Side-chain choices for a minibinder against a Collinsella UbiC transcription regulator-associated domain

The chemical problem here is to cover a site made mostly of beta strands, where greasy side chains sit among charged ones. A binder has to satisfy exposed backbone hydrogen-bonding groups while fitting its side chains to that mixed surface.

The target, from a Collinsella UbiC transcription regulator-associated domain-containing protein, is: MQATQAIADQTGFAPGDELFAIERIRTIDGEALILDRNFFLASAAEGLTPQIAEASIYNYLENTLGITIAMSKREITGERATDRDRELLDLDDVDYLAVVKSQTFDAQGTMIEYTQSRHRLDHFCFRSTAVRQNV

The starting 94-residue minibinder is: KIEILEQTPDRLEFRVGNYLYIMEFSPPERNGLARLELTQHVLDPDEDDDYDLILRMRIEPFDDGGRKLVITIEVETDDDELFVEIPFPFDDDN

Folding the sequences together gives this model.
């Protein structure tokens, strides 16, 4: 898809950029707890399929396509759950979400991915683990 | 292996292995409880590192029937650890 002005304003992509969009609900122990929406720059994600996206997208980008990821920026907030959040997620009596908006950049400074994740607050855990095994 | 470069009430900057983290904390916005901007720089993409960084949130009671959002930042390497909690009081009348 091409980035509309609204998508460009939300993500930081340029209007007209060709994007690959993914939306999913993640279930933990039978409960829908996380809503994800991802946009990838299509030129940086050649050959991306739904199966690859579910398995390990960063492994595909780095090891198959040779893209070097150099920087990420994240905005993390606590937000009151909306009616839409309650339609899509199993929130019970939880009234707040953790919201993560992420931008990922390659070594040339090109943004290759934008993600927004909406988490039920009591199950929010953002983990960054760095193990890079190159010879 | 954890090197703290800056720590103030609204900013935490540290290096762990081959990564630089810049975290900036802001007061609650009209429709939110808090704002954390996190920038991660990969200093040498070919270098091996082994660490975990974990962010969590929880809501706790605060003075006189109010509540606070607490953001927890944990970093663990083989040799070092960093643990920081940042509270953001808020009023449920928002």
């Amino acid at each position: 898809m091409q980035a509309t002005q609204a998508i460009a304003d939300q993500t930081g992509f340029a209007p007209g950029d060709e994007l690959f969009a993914i939306e999913r609900i993640r279930t933990i122990d039978g409960e829908a707890l996380i809503l994800d929406r991802n946009f990838f720059l299509a030129s940086a994600a050649e050959g991306l399929t739904p199966q690859i996206a579910e398995a390990s997208i960063y492994n595909y980008l780095e090891n198959t396509l040779g893209i070097t990821i150099a920087m990420s920026k994240r905005e993390i907030t606590g937000e009151r759950a909306t009616d839409r959040d309650r339609e899509l997620l199993d929130l019970d009596d939880v009234d707040y979400l953790a919201v993560v908006k992420s931008q990922t950049f390659d070594a040339q400074g090109t943004m290759i991915e934008y993600t927004q994740s909406r988490h039920r607050l009591d199950h929010f855990c953002f983990r960054s683990t760095a193990v890079r095994q190159n010879v | 292996k954890i090197e703290i470069l800056e720590q103030t009430p609204d900013r935490l900057e540290f290096r762990v292995g081959n990564y630089l983290y810049i975290m900036e904390f802001s007061p609650p916005e009209r429709n939110g409880l808090a704002r954390l901007e996190l920038t991660q720089h990969v200093l040498d993409p070919d270098e091996d590192d082994d660490y975990d960084l974990i962010l969590r949130m929880r809501i706790e009671p605060f003075d006189d029937g109010g509540r606070k959002l607490v953001i927890t930042i944990e970093v663990e390497t083989d040799d070092d650890e960093l643990f920081v909690e940042i509270p953001f009081p808020f009023d449920d009348d928002n």

The structures and the shifts in binding both come from computation, not measurement. The binder's fourth strand pairs with target A70 to G78, and its fifth with target F126 to S128. Changes are always in the binder, and each mutant is compared with the baseline, the best design up to that point.

Q40E/Y51F is likely beneficial for binding. Position 40, on the fourth strand, keeps its backbone pairing with target S72, but its other hydrogen bond moves from S72 to target S128, perhaps helping tie both target strands to the binder. Loop residue F51 holds target A130 as tyrosine did, without the hydroxyl. Their contributions can't be separated, and both enter the baseline.

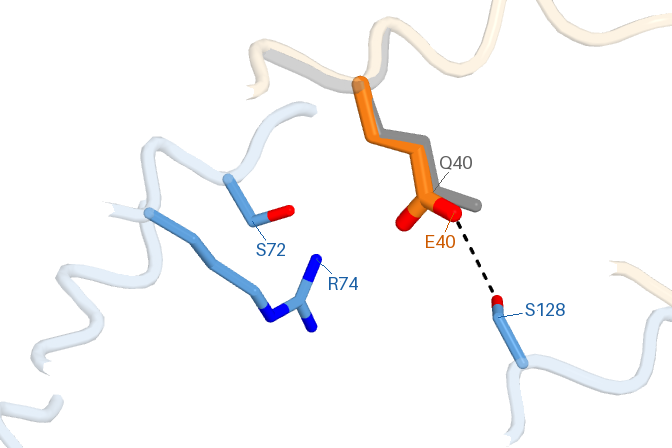
Q40E beside target S72, R74 and S128, with the old side chain gray, the new one orange and target residues blue. The close-ups each come from a single predicted structure, whose polar contacts are dashed; only those that persist from model to model count as bonds in the text.

In the calculations, H41R/L55I weakens binding sharply. R41 still rests on target M71, and I55 still pairs with and touches target F126. Binder D92 loses its hydrogen bond to target Y96, but the contacts hardly explain so large a drop.

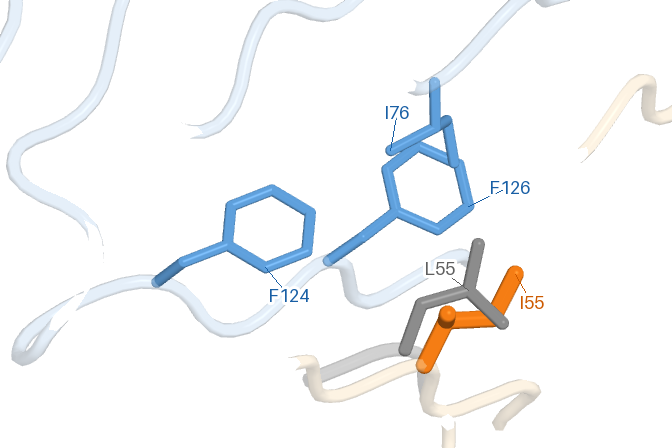
L55I with target I76, F124 and F126.

Predicted binding after E47S/I59V/D92E remains comparable. Loop position 47 only grazed target R132, and the smaller V59 still reaches target Y96 and L121. E92 keeps a backbone hydrogen bond to target R80 and drops the bond to Y96, which therefore looks dispensable.

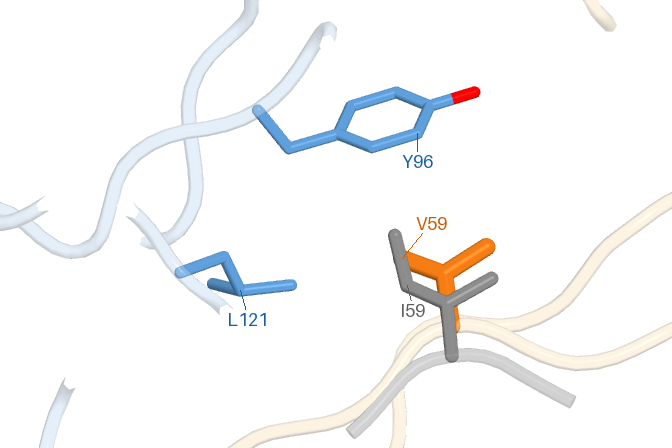
I59V with target Y96 and L121.

E37D/I54V is predicted to reduce affinity greatly. Both changes shorten a strand side chain, yet D37 remains near the like-charged target E75, and V54 still lies against target R127. The contacts offer no clear cause.

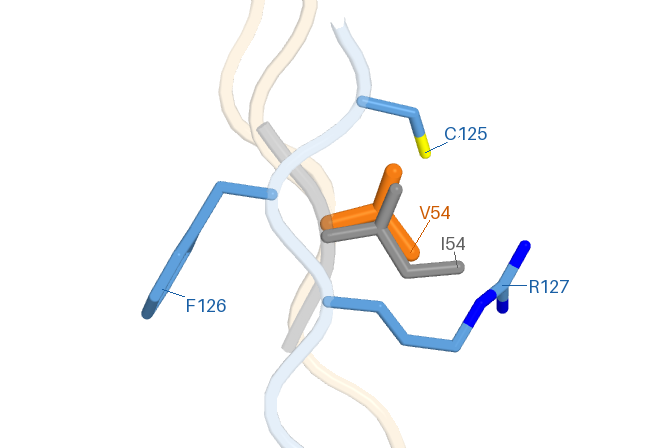
I54V with target C125, F126 and R127.

Y21R/I54E/R56E is likely detrimental to binding. The charges look sensible: E54 forms a salt bridge with target R127, and E56 removes a positive charge beside it, while position 21 still only brushes target S128. However, binder V42 and P45 lose their packing on target A70 and T68, which may outweigh the better electrostatics.

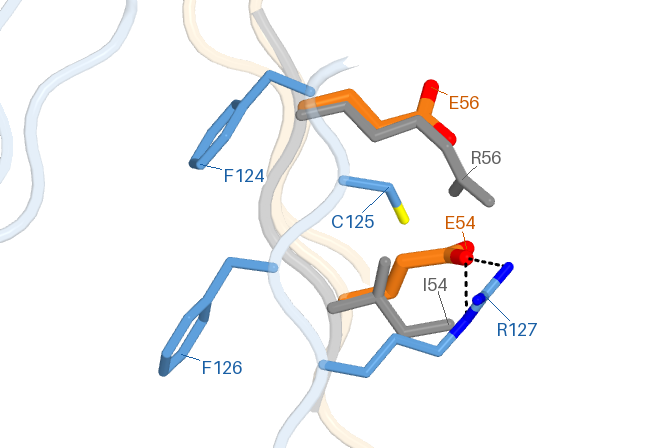
I54E/R56E with target F124, C125, F126 and R127.

G32Y/D52E leaves computed binding about unchanged. Y32, in a loop, gains packing on target T77. The longer E52 retains the salt bridge to target R127 but gives up a hydrogen bond to target T129, so gains and losses may cancel.

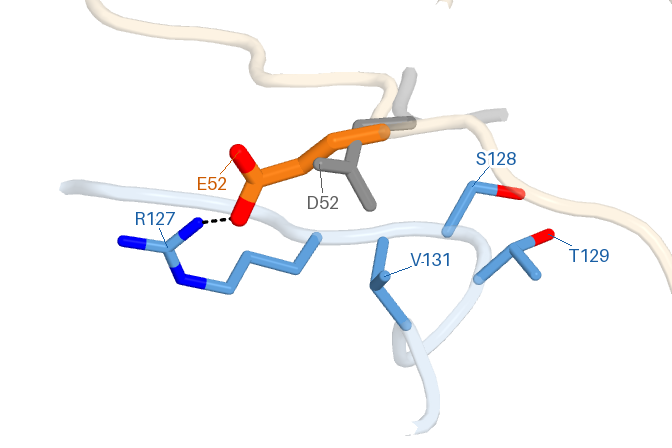
D52E with target R127, S128, T129 and V131.

Modelled binding after Y21H/A34T deteriorates badly. H21 loses a marginal contact with target S128, and T34 trades backbone pairing with target G78 for a bond to T77. Further along, binder E40 unpairs from target S72, and T39 and H41 leave target M71, suggesting that the fourth strand has loosened.

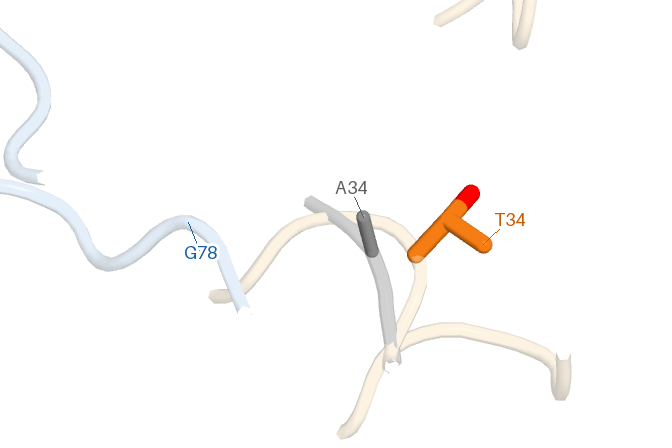
A34T with target G78.

D48S/D93Y is predicted to preserve affinity. D48 touched target R132 and hydrogen-bonded to N134, while D93 just skimmed target R80. Neither replacement makes a lasting contact, so these loop interactions appear to matter little.

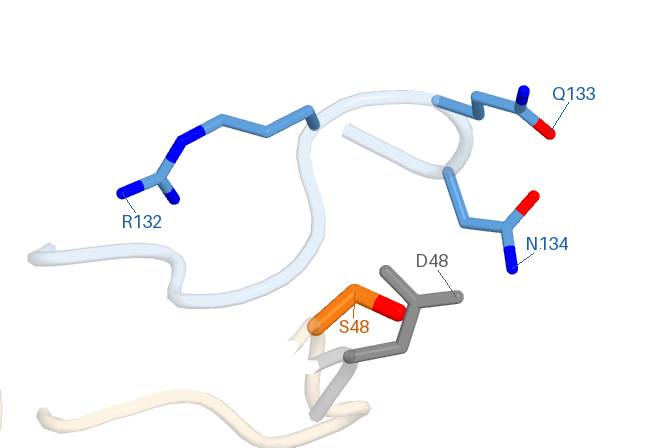
D48S with target R132, Q133 and N134.

H41F/M57L/F90S is likely very detrimental to binding. F41 stays on target M71. L57 keeps target A98, L121 and F124 but exchanges T77 for I76. S90 abandons target Y96, as do binder R67 and D92. Uncovering that ring is a plausible cost, though any of the changes could be responsible.

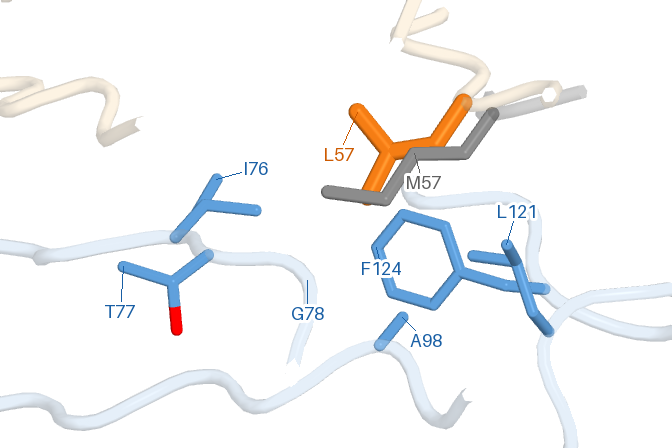
M57L with target I76, T77, G78, A98, L121 and F124.

The calculations have L38E/L53K/D92Q weakening binding severely. E38 gains a salt bridge to target R74, and Q92 loses its target contacts. The fifth strand slips two residues out of register, with K53 pairing to target A130 instead of S128. Putting charges near target F126, which L53 used to cover, may drive the shift.

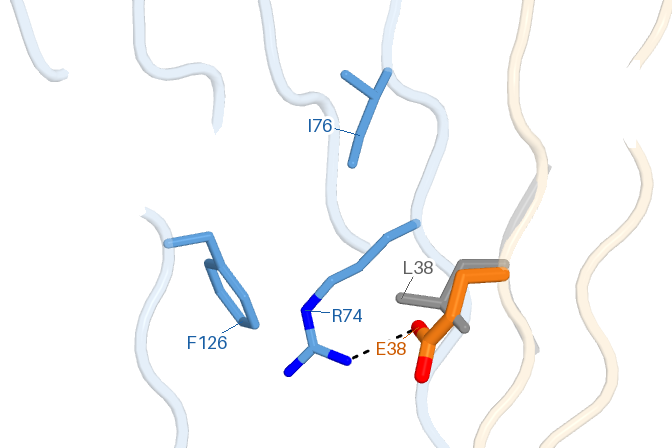
L38E with target R74, I76 and F126.

Predicted binding after E47P/D92E stays about level. P47 only skirts target R132 and Q133, and E92 again keeps its bond to target R80 while releasing Y96. Both loop positions seem tolerant.

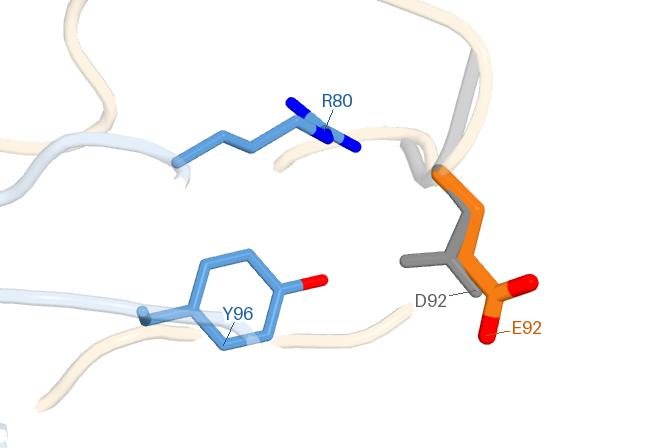
D92E with target R80 and Y96.

L33I/E40R/V42Q is predicted to cut affinity drastically. The original residues paired with target G78, S72 and A70, respectively. No reliable bound arrangement emerges, so the new contacts are unknown, although reversing the charge at position 40 near target R74 is one suspect.

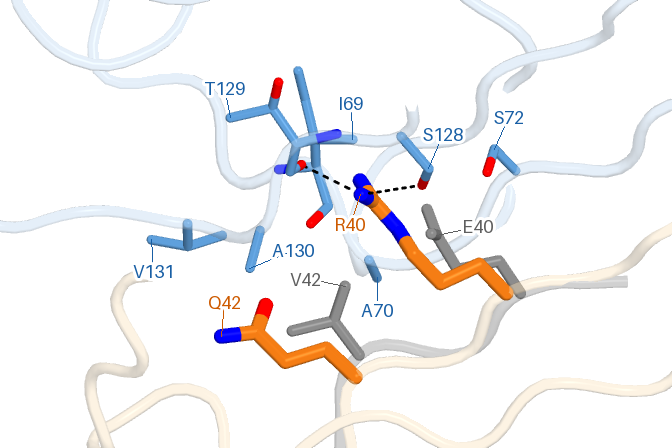
E40R/V42Q with target I69, A70, S72 and S128 through V131.

A34Y/I59Y/R67V is likely to harm binding greatly. Y34 spreads over target I76, T77, G78 and L121, while binder M57 loses T77, A98 and L121, as if crowded out by the new rings. Y59 and V67 also let go of target Y96.

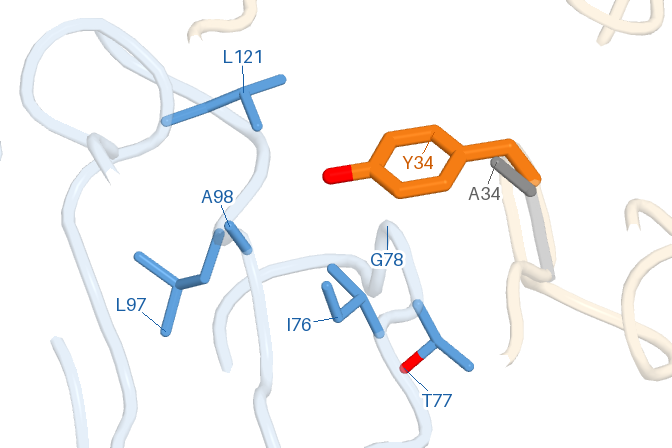
A34Y with target I76, T77, G78, L97, A98 and L121.

D49Y/F51W/M57F weakens computed binding steeply, and the complex can't be placed with confidence. D49 and F51 sat by target A130, and M57 nestled among target T77, A98, L121 and F124. A rigid ring may not fit where flexible methionine did, but all three residues get bulkier.

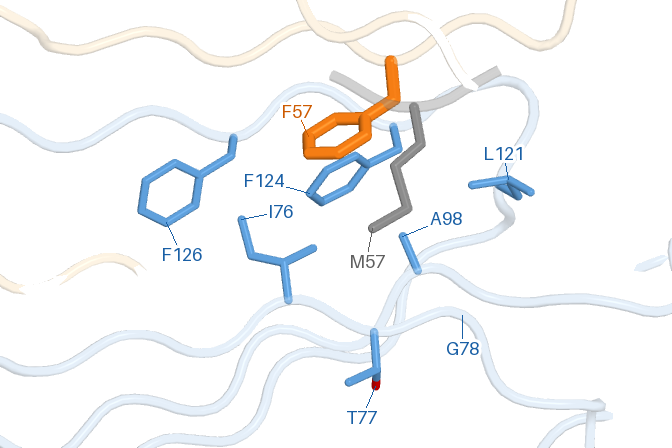
M57F with target I76, T77, G78, A98, L121, F124 and F126.

Modelled binding after L33R/E47D/D93Q falls a long way. R33 moves to target E79, giving up leucine's backbone pairing with G78 and packing on Y96. Positions 47 and 93 were peripheral and have tolerated other changes, so losing this hydrophobic anchor is the likeliest cause.

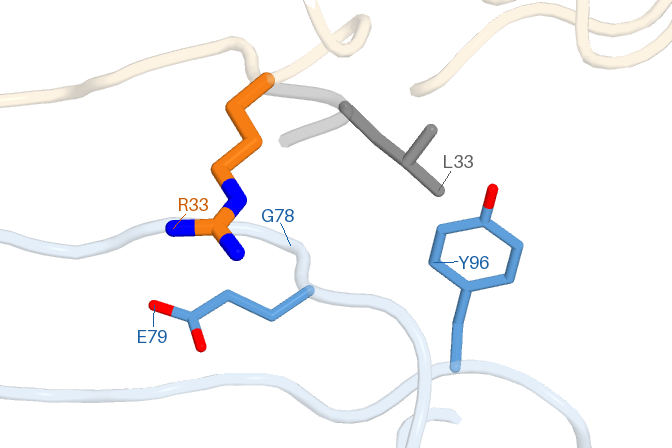
L33R with target G78, E79 and Y96.

E37D/L38M/T39V is predicted to enhance affinity. M38 keeps its hold on target R74 and also reaches F126, bridging the target strands. V39 offers target M71 a methyl in place of a hydroxyl. Either could help, while D37 still sits near target E75. All three join the baseline, and D37's presence here casts more suspicion on I54V in the earlier pair.

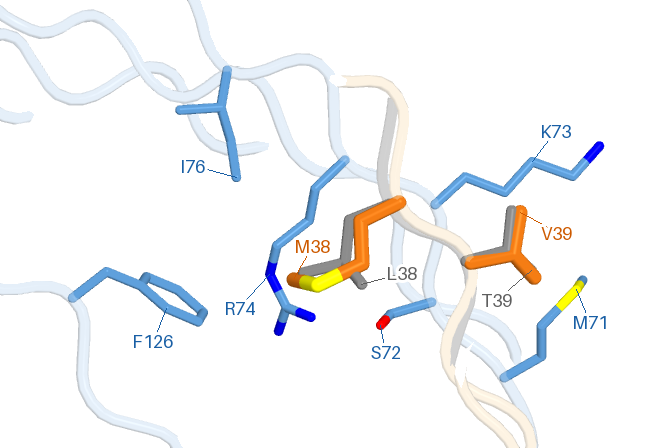
L38M/T39V with target M71, S72, K73, R74, I76 and F126.

L33I/D49S/R56V is likely neutral for binding. I33 reproduces leucine's contacts with target G78 and Y96, which points to E40R or V42Q in the earlier L33I mutant. S49 swaps packing on target A130 for backbone pairing with V131. V56 stays on target C125 and removes the like charge near R127, without net gain.

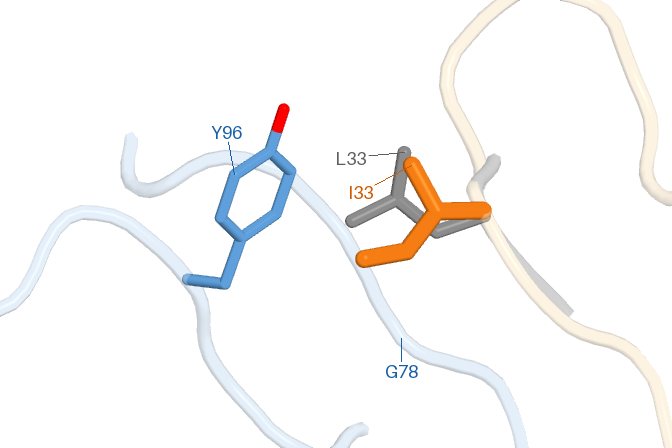
L33I with target G78 and Y96.

D49A/L55I makes little difference to calculated binding. A49 leaves target A130, and I55 keeps target F126 but loses F124. Since isoleucine is tolerated here, H41R becomes the likelier cause of the earlier drop, although the baselines differ.

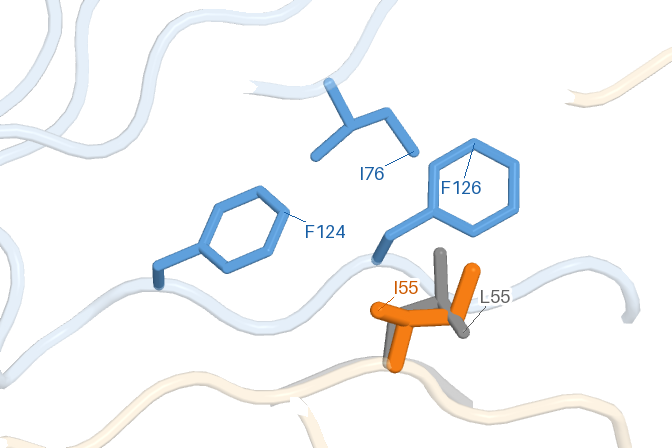
L55I with target I76, F124 and F126.

The best design overall is E37D/L38M/T39V/Q40E/Y51F, predicted to bind far better than the start, with a confidently modelled interface: KIEILEQTPDRLEFRVGNYLYIMEFSPPERNGLARLDMVEHVLDPDEDDDFDLILRMRIEPFDDGGRKLVITIEVETDDDELFVEIPFPFDDDN

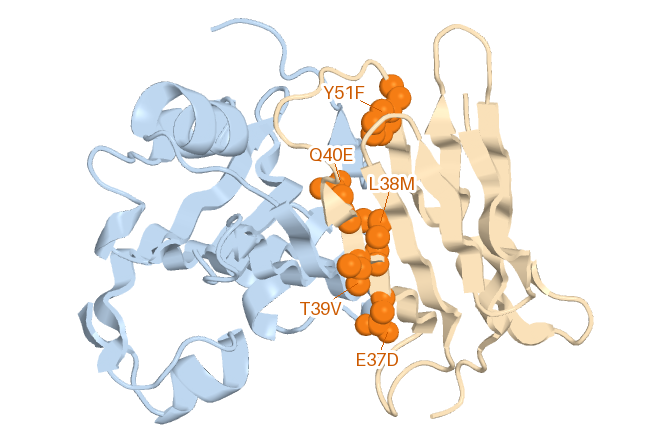
The final complex, with the target pale blue, the binder pale orange and side chains that differ from the start as orange spheres.

The predictions favor a binder whose fourth and fifth strands stay in register with the target, backed by well-fitted nonpolar side chains. That means leucine or isoleucine at binder 33 against target G78 and Y96, methionine at 38 reaching target F126, leucine at 53 and leucine or isoleucine at 55 on that same ring, and methionine at 57 by target A98, L121 and F124. They also favor keeping binder A34 small, V39 and H41 on target M71, E40 bonded to target S128, V42 on target A70, F51 on target A130, I54 against target R127, and F90 with isoleucine or valine at 59 on target Y96.

Most of these preferences are inferred from combined changes. With that caveat, the predictions disfavor charges at binder 33, 38 and 53, arginine at 40 or 41, rings crowding position 57, and salt bridges gained at the expense of packing or strand pairing. Binder loop positions 47, 48, 49, 92 and 93 appear to leave the most freedom.